The target is a DUF2922 domain-containing protein from Staphylococcus.

Target sequence: MSKTLELIFLNAANKPVKLQIPDLTQDVSEESARNAMNTLLETNALNPTAGKPVAVKSAQIIEKETHIIF

Starting nanobody, numbered sequentially rather than by an antibody scheme: DVQLQESGGGSVQAGGSLTLSCTASGLTDSFGGIGWYRQAPGKERELIATIFRDGRTYYKDSVQGRFIITRDNTGDNTKSTVTLQMNRLKPEDTAVYYCNTFDYDTDRDTWGQGTRVTVSS

Backbone model:
Amino acid sequence: MSKTLELIFLNAANKPVKLQIPDLTQDVSEESARNAMNTLLETNALNPTAGKPVAVKSAQIIEKETHIIF
Amino acid sequence: DVQLQESGGGSVQAGGSLTLSCTASGLTDSFGGIGWYRQAPGKERELIATIFRDGRTYYKDSVQGRFIITRDNTGDNTKSTVTLQMNRLKPEDTAVYYCNTFDYDTDRDTWGQGTRVTVSS
């Protein structure tokens, strides 16, 4: 089982800008995710190719479980 | 379906002010905010300001400090009125102004019909 934290921001044109943090080993609270996302915006720390993020949209944890058949 | 309608356009002398409104209906959780674009004759449509559901705003450098985008907070998430206060207008601000929103579930933009702003010297 693998967990990926996906942070979803919006750029100036209301388009999604996604940041994925793979191999999550700890639970992430709503408060800690919001605080991290707000800090990233306030410090202007991200310069993704898809455009500078301006606002917070959502955060989610993606869990993938693979069951090998053979 | 999402519908957007702009109003408030008109003619004004340089240095004057105008207030544009964008009335939105049919919004869902898949919409993040409402943006204002403008298109001057012979130019491409350009984004000038955005207001997001979280209250954050974006302004293009050329309007920063002169334009103020605000949104009503009525508690009905399917409707919104977004206002663009335009101060210290310049002839370069002459354009058709459009409001826009984006549905990231369907990857579709919705545009209003536009409102014309003319700034004379």

Every structure and binding outcome here is a computed prediction, and nothing has been measured at the bench.

## Mutant 1: R56V + Y58P + Y104W

R56V + Y58P + Y104W is predicted to destabilize the complex. In the binder's CDR2, R56 hydrogen-bonds to target N38 and lies against target L41 and A55, whereas the short, nonpolar valine only grazes target V54. P58 keeps the tyrosine's contact with target A12 and adds V54, but binder F52 loses A12.

In CDR3, W104 stays against target K57 and trades P16 for L10 and a hydrogen bond to the N14 backbone. Losing the arginine may outweigh these gains, though the changes cannot be separated. The starting design remains the parent sequence.

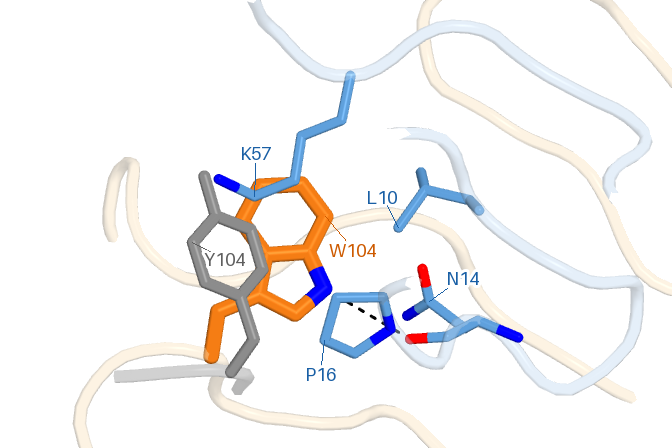
Y104W beside target L10, N14, P16 and K57, with the old side chain in gray, the new one in orange and target residues in blue. In every panel, a dashed line is a polar contact in that particular model; the discussion ignores those that don't recur across predictions.

## Mutant 2: D29E + G33L + Y58R

Predicted affinity falls sharply with D29E + G33L + Y58R, and the binder cannot be placed reliably. In the parent sequence, D29 has no lasting contact, G33 in CDR1 hydrogen-bonds through its backbone to target N14, and Y58 rests on target A12. Leucine may crowd the close approach that glycine allows, and arginine may cover a small nonpolar residue less well than a ring does.

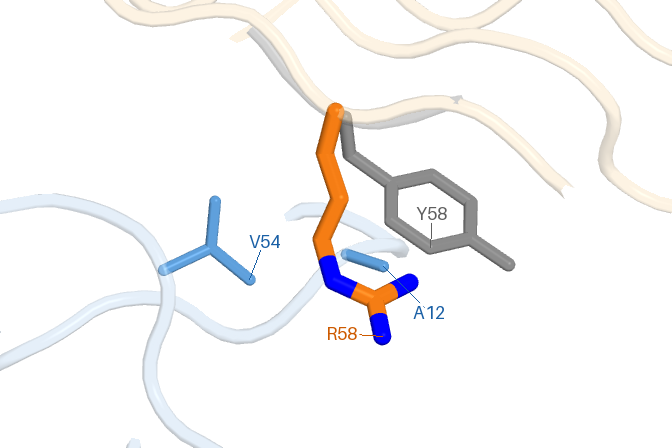
Y58R, laid onto the parent's pose, with target A12 and V54.

## Mutant 3: F102L + Y104N + D107E

F102L + Y104N + D107E, all in CDR3, is predicted to stabilize the complex. L102 keeps the phenylalanine's contact with target K15. N104 stays against target K57, gives up P16, and adds L10 and a hydrogen bond to the N14 backbone. The longer E107 now reaches target P16, where D107 had no stable partner.

Elsewhere, the backbone of binder D29 bonds to target K57 and binder D54 settles against target A55, while binder D109 loses its salt bridge to target K15. A less bulky CDR3 may let the other loops seat better, but no single change can take the credit. This mutant becomes the parent sequence.

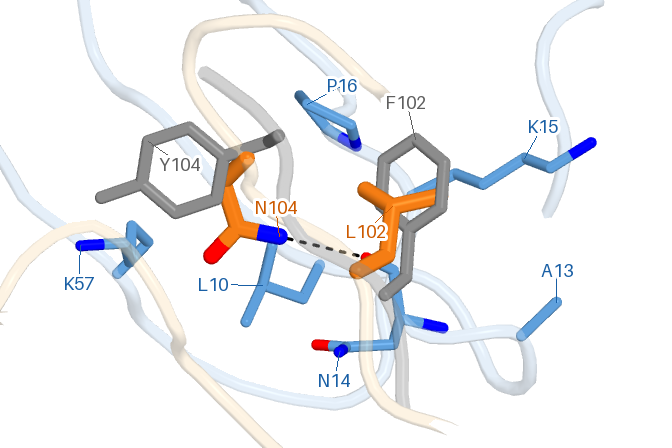
Y104N and F102L with target L10, A13, N14, K15, P16 and K57.

## Mutant 4: D29N + T50I + R56S

D29N + T50I + R56S brings a large fall in predicted affinity, with no dependable binding geometry. Isoleucine lacks the hydroxyl that lets T50 in CDR2 bond to the backbone of target A12, and serine is probably too short to replace R56 at target N38 and L41. D29 binds target K57 through its backbone, which asparagine could also do, so the CDR2 changes are the likelier causes.

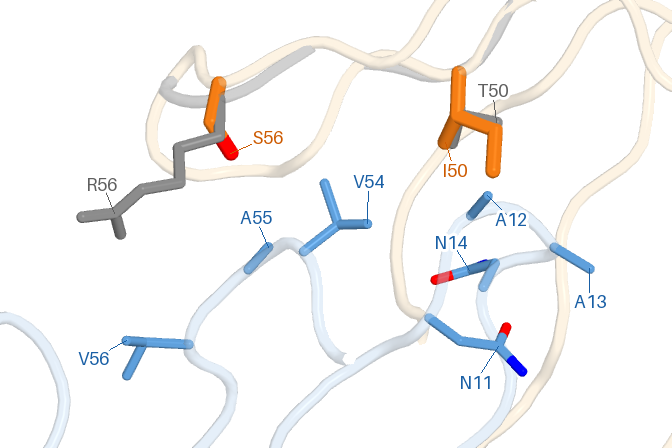
R56S and T50I, superimposed on the parent's pose, with target N11, A12, A13, N14, V54, A55 and V56.

## Mutant 5: G32P + I34F + Y58R

G32P + I34F + Y58R is predicted to destabilize the complex severely, leaving its arrangement uncertain. In the parent sequence, G32 skims target L10, N14 and K57, and I34 skims N14. Both flank binder G33, so a rigid proline or bulky phenylalanine could distort its backbone bond to the target. The ring against target A12 is also removed again.

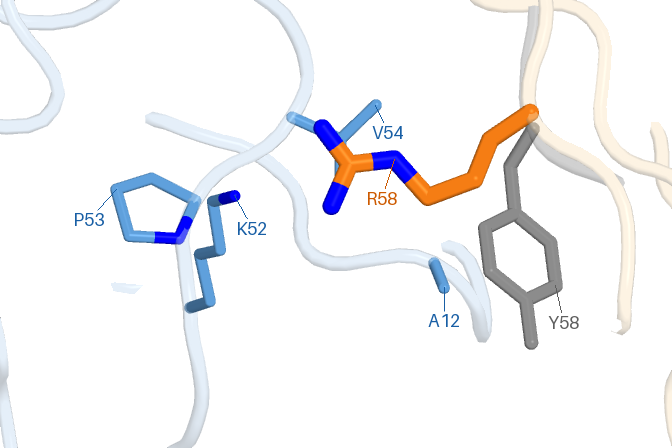
Y58R, placed in the parent's pose, with target A12, K52, P53 and V54.

## Mutant 6: R56K + Y58W + L102F

With R56K + Y58W + L102F, predicted affinity falls. K56 keeps the positive charge but loses the bond to target N38 and only brushes target L41 and V54. W58 adds target V54 to A12, F102 adds target N14 to K15, and binder T50 now leans on target A12.

However, binder D29 loses its bond to target K57, and binder D54 lets go of target A55 and V56. The extra aromatic contact apparently does not compensate, and charge alone may be insufficient at position 56.

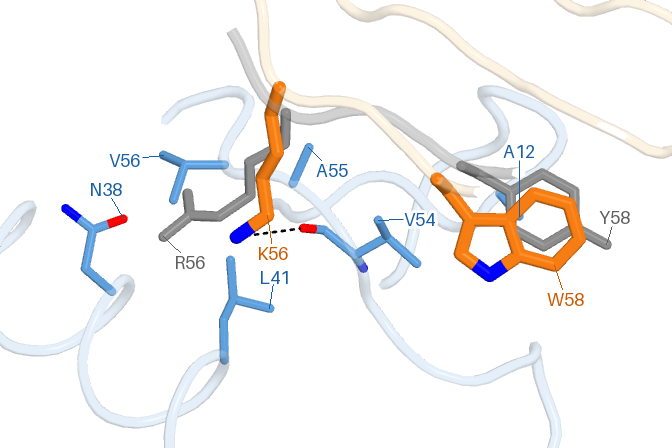
R56K and Y58W with target A12, N38, L41, V54, A55 and V56.

## Mutant 7: S30L

S30L alone is predicted to destabilize the complex. Serine and leucine at this CDR1 position both make only glancing contact with target K57, so the contacts do not explain the loss. The parent sequence keeps S30.

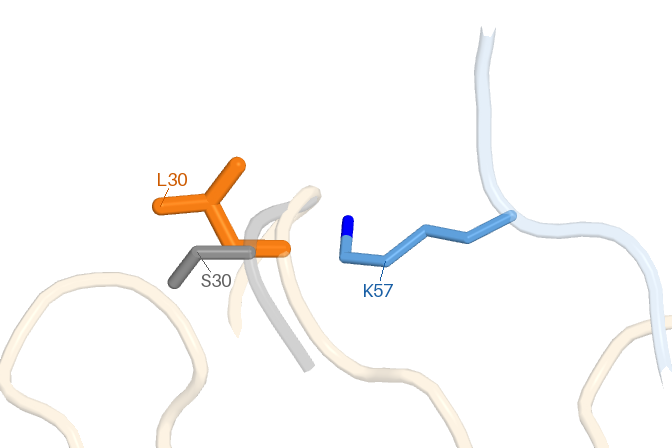
S30L with target K57.

## Mutant 8: N104A

N104A leaves predicted affinity about the same. Alanine keeps contact with target K57, loses L10 and the bond to the N14 backbone, and picks up P16. The asparagine's hydrogen bond therefore seems dispensable, or is offset by the new nonpolar contact. With no clear gain, N104 stays.

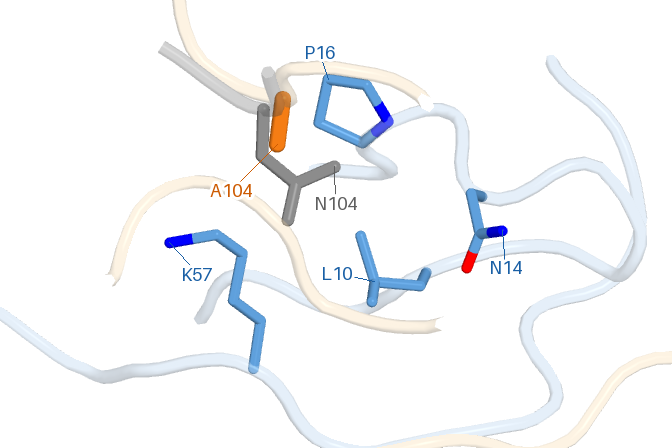
N104A with target L10, N14, P16 and K57.

## Mutant 9: T50Y + Y58R + N104Q

Predicted affinity drops steeply for T50Y + Y58R + N104Q, and no trustworthy complex emerges. Binder T50 and Y58 both engage target A12 in the parent sequence, and a tyrosine may not fit where threonine bonds to the backbone. Glutamine keeps the amide of N104 but extends it by a carbon, possibly misaligning it with target N14.

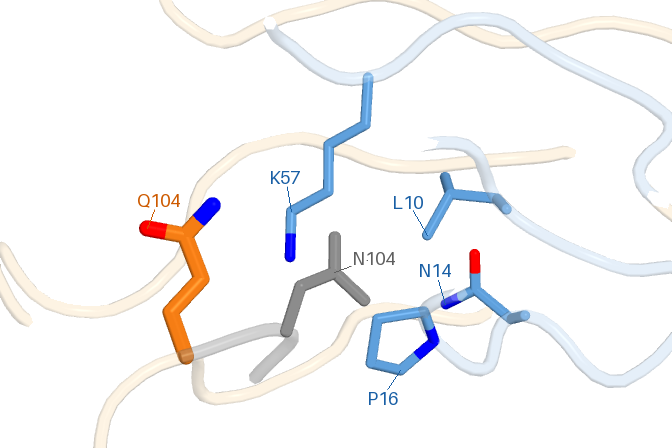
N104Q with target L10, N14, P16 and K57.

## Mutant 10: F52Y + D54L + Y58I

F52Y + D54L + Y58I is predicted to destabilize the complex greatly, and the binder's position is unresolved. F52 normally nestles among target L10, A12, N14, V54 and A55, a mostly nonpolar patch where an added hydroxyl may be costly to bury. Leucine's side chain cannot replace the hydrogen bond from D54 to the backbone of target V56, and I58 offers target A12 no flat ring. Any of these CDR2 changes could be responsible.

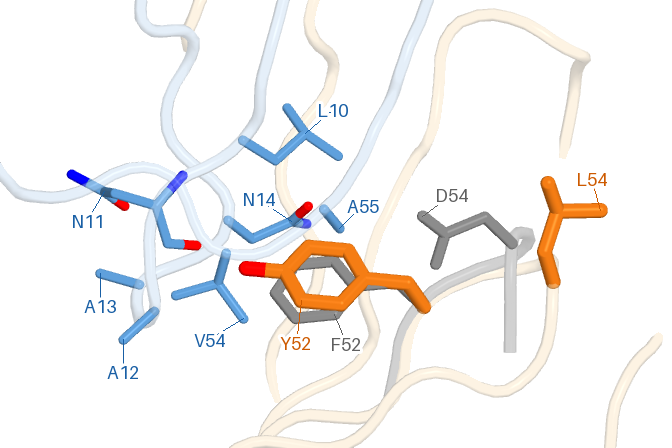
F52Y and D54L, overlaid on the parent's pose, with target L10, N11, A12, A13, N14, V54 and A55.

## Mutant 11: D103N

D103N causes a large fall in predicted affinity and leaves no reliable docking. D103 has no persistent target contact, so the interface offers no explanation. Since the change keeps the size and removes the charge, the carboxylate may help hold CDR3 in shape.

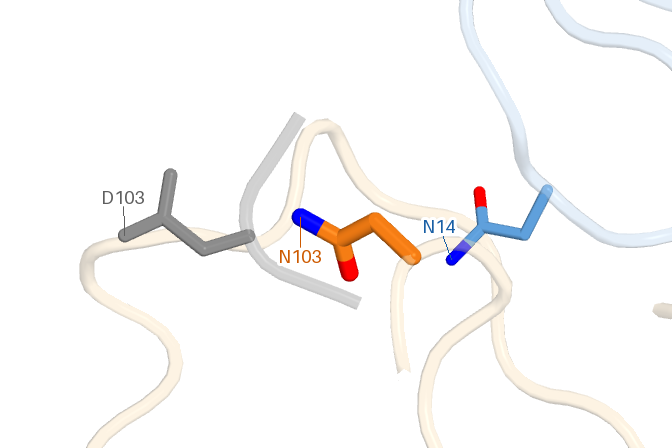
D103N, laid onto the parent's pose, with target N14.

## Mutant 12: R56S

On its own, R56S is predicted to destabilize the complex strongly. Serine loses the bond to target N38 and the contact with L41, and only just reaches A55. Binder D54 also releases target A55 and V56, and binder D29 loses target K57. This isolates the importance of R56, whose long stem and hydrogen-bonding tip appear to anchor CDR2 and steady contacts beyond it.

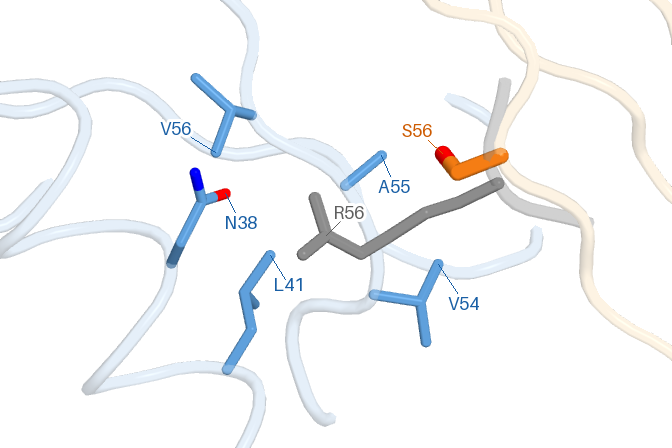
R56S with target N38, L41, V54, A55 and V56.

## Mutant 13: G32L + G33H + R56M

Predicted affinity falls far below that of the parent sequence with G32L + G33H + R56M, and the binding mode is unclear. Bulky residues replace both glycines beside target N14, where there is probably little room. Methionine might mimic the arginine's stem against target L41 and A55, but it lacks the polar tip that bonds to target N38.

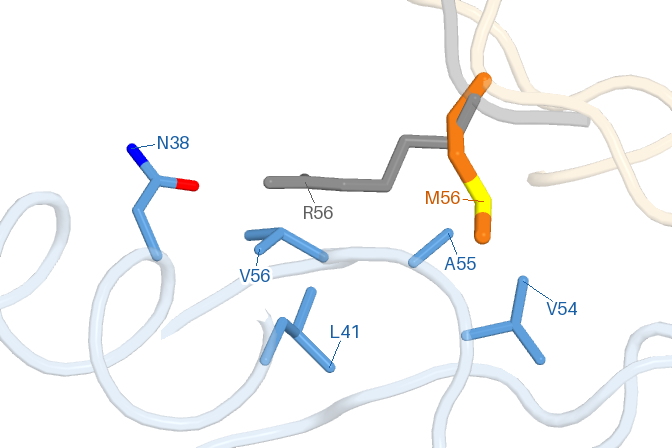
R56M, set in the parent's pose, with target N38, L41, V54, A55 and V56.

## Mutant 14: F52Q + D54L + R56W

F52Q + D54L + R56W is predicted to destabilize the complex heavily, with no convincing placement of the binder. A polar amide replaces the ring on the patch around target L10 and V54, while hydrophobic residues replace those bonding to target V56 and N38. This reversal of CDR2's chemistry probably mismatches the surface.

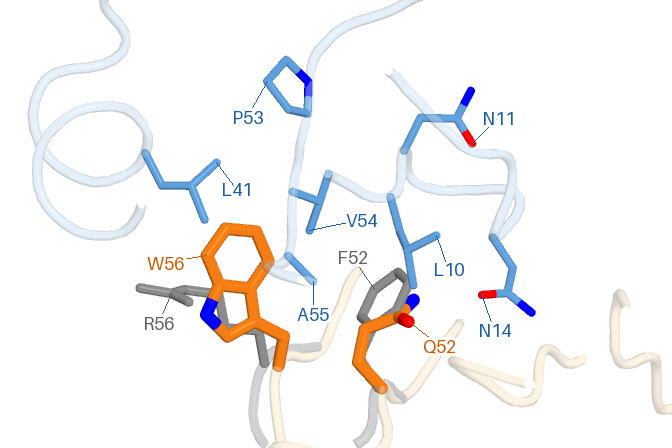
R56W and F52Q, superimposed on the parent's pose, with target L10, N11, N14, L41, P53, V54 and A55.

## Mutant 15: D29E

Predicted affinity rises with D29E. Glutamate keeps the charge and the backbone hydrogen bond to target K57, while over in CDR3, binder N104 gains a further hydrogen bond to target N14. Because the contact at position 29 is unchanged, the benefit may be indirect, perhaps through a small shift in the loops. This mutant becomes the parent sequence.

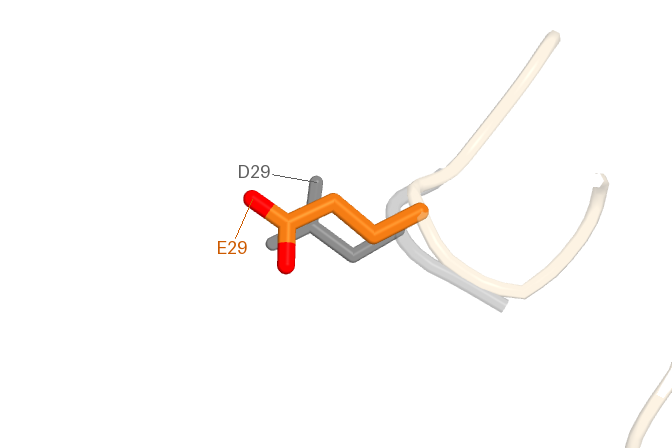
D29E, with no target residue near enough to be drawn.

## Mutant 16: F31S

F31S makes predicted affinity fall sharply. F31 only grazes target K57, and serine has no lasting contact. Binder R56 gains a salt bridge to target E42 and binder L102 reaches target N14, but binder D54 loses target A55, and binder N104 loses target L10 and its added bond to N14. Such widespread effects suggest that the ring supports the shape of the binding loops. F31 is kept.

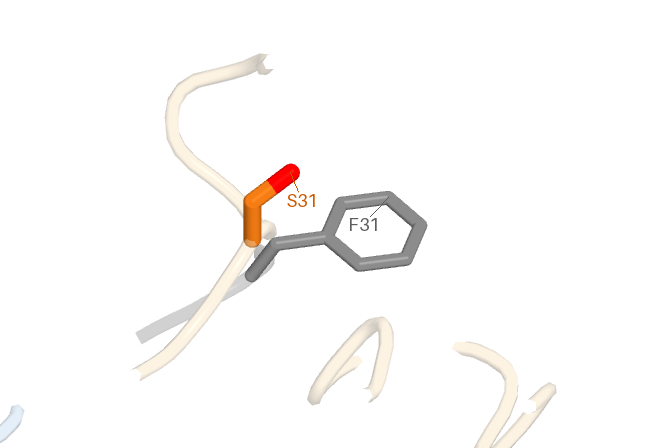
F31S, with no target residue close enough to show.

## The resulting design

The best design is mutant 15, which carries D29E + F102L + Y104N + D107E relative to the start. Its predicted affinity is much higher than the starting nanobody's, although the interface is modelled with only moderate confidence.

Final sequence: DVQLQESGGGSVQAGGSLTLSCTASGLTESFGGIGWYRQAPGKERELIATIFRDGRTYYKDSVQGRFIITRDNTGDNTKSTVTLQMNRLKPEDTAVYYCNTLDNDTERDTWGQGTRVTVSS

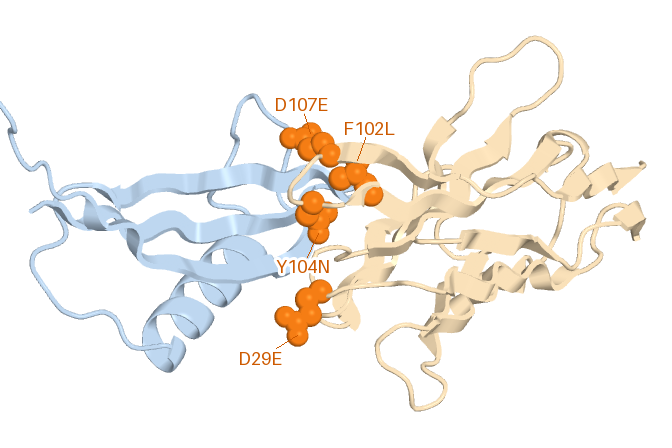
The whole final complex, with the target in pale blue, the binder in pale orange and the side chains that differ from the start as orange spheres.

## What this target wants from a binder

The predictions favor a CDR2 that combines nonpolar contact with well-placed hydrogen bonds. Arginine at 56, spanning target N38, L41 and A55, has the clearest support. Around it, F52 covers the patch at target L10 and V54, T50 and D54 bond to the target backbone, Y58 meets target A12, and framework L47 meets A12 and A13. Every mutant altering T50, F52, D54 or Y58 fares worse, but none tests them singly.

In CDR1, the predictions favor glutamate over aspartate at 29, along with retaining S30 and F31. Glycines at 32 and 33 appear to suit the close approach to target N14. In CDR3, they favor the combination of leucine at 102 against target K15, a small residue at 104 near target K57, and glutamate at 107 against target P16. Asparagine and alanine perform similarly at 104 where they are compared.

The predictions argue against replacing R56, crowding the glycines or exchanging CDR2's hydrogen-bonding side chains for hydrophobic ones. They also warn against treating residues with little target contact as free to change, since F31S and D103N each cause a large loss of predicted affinity on their own.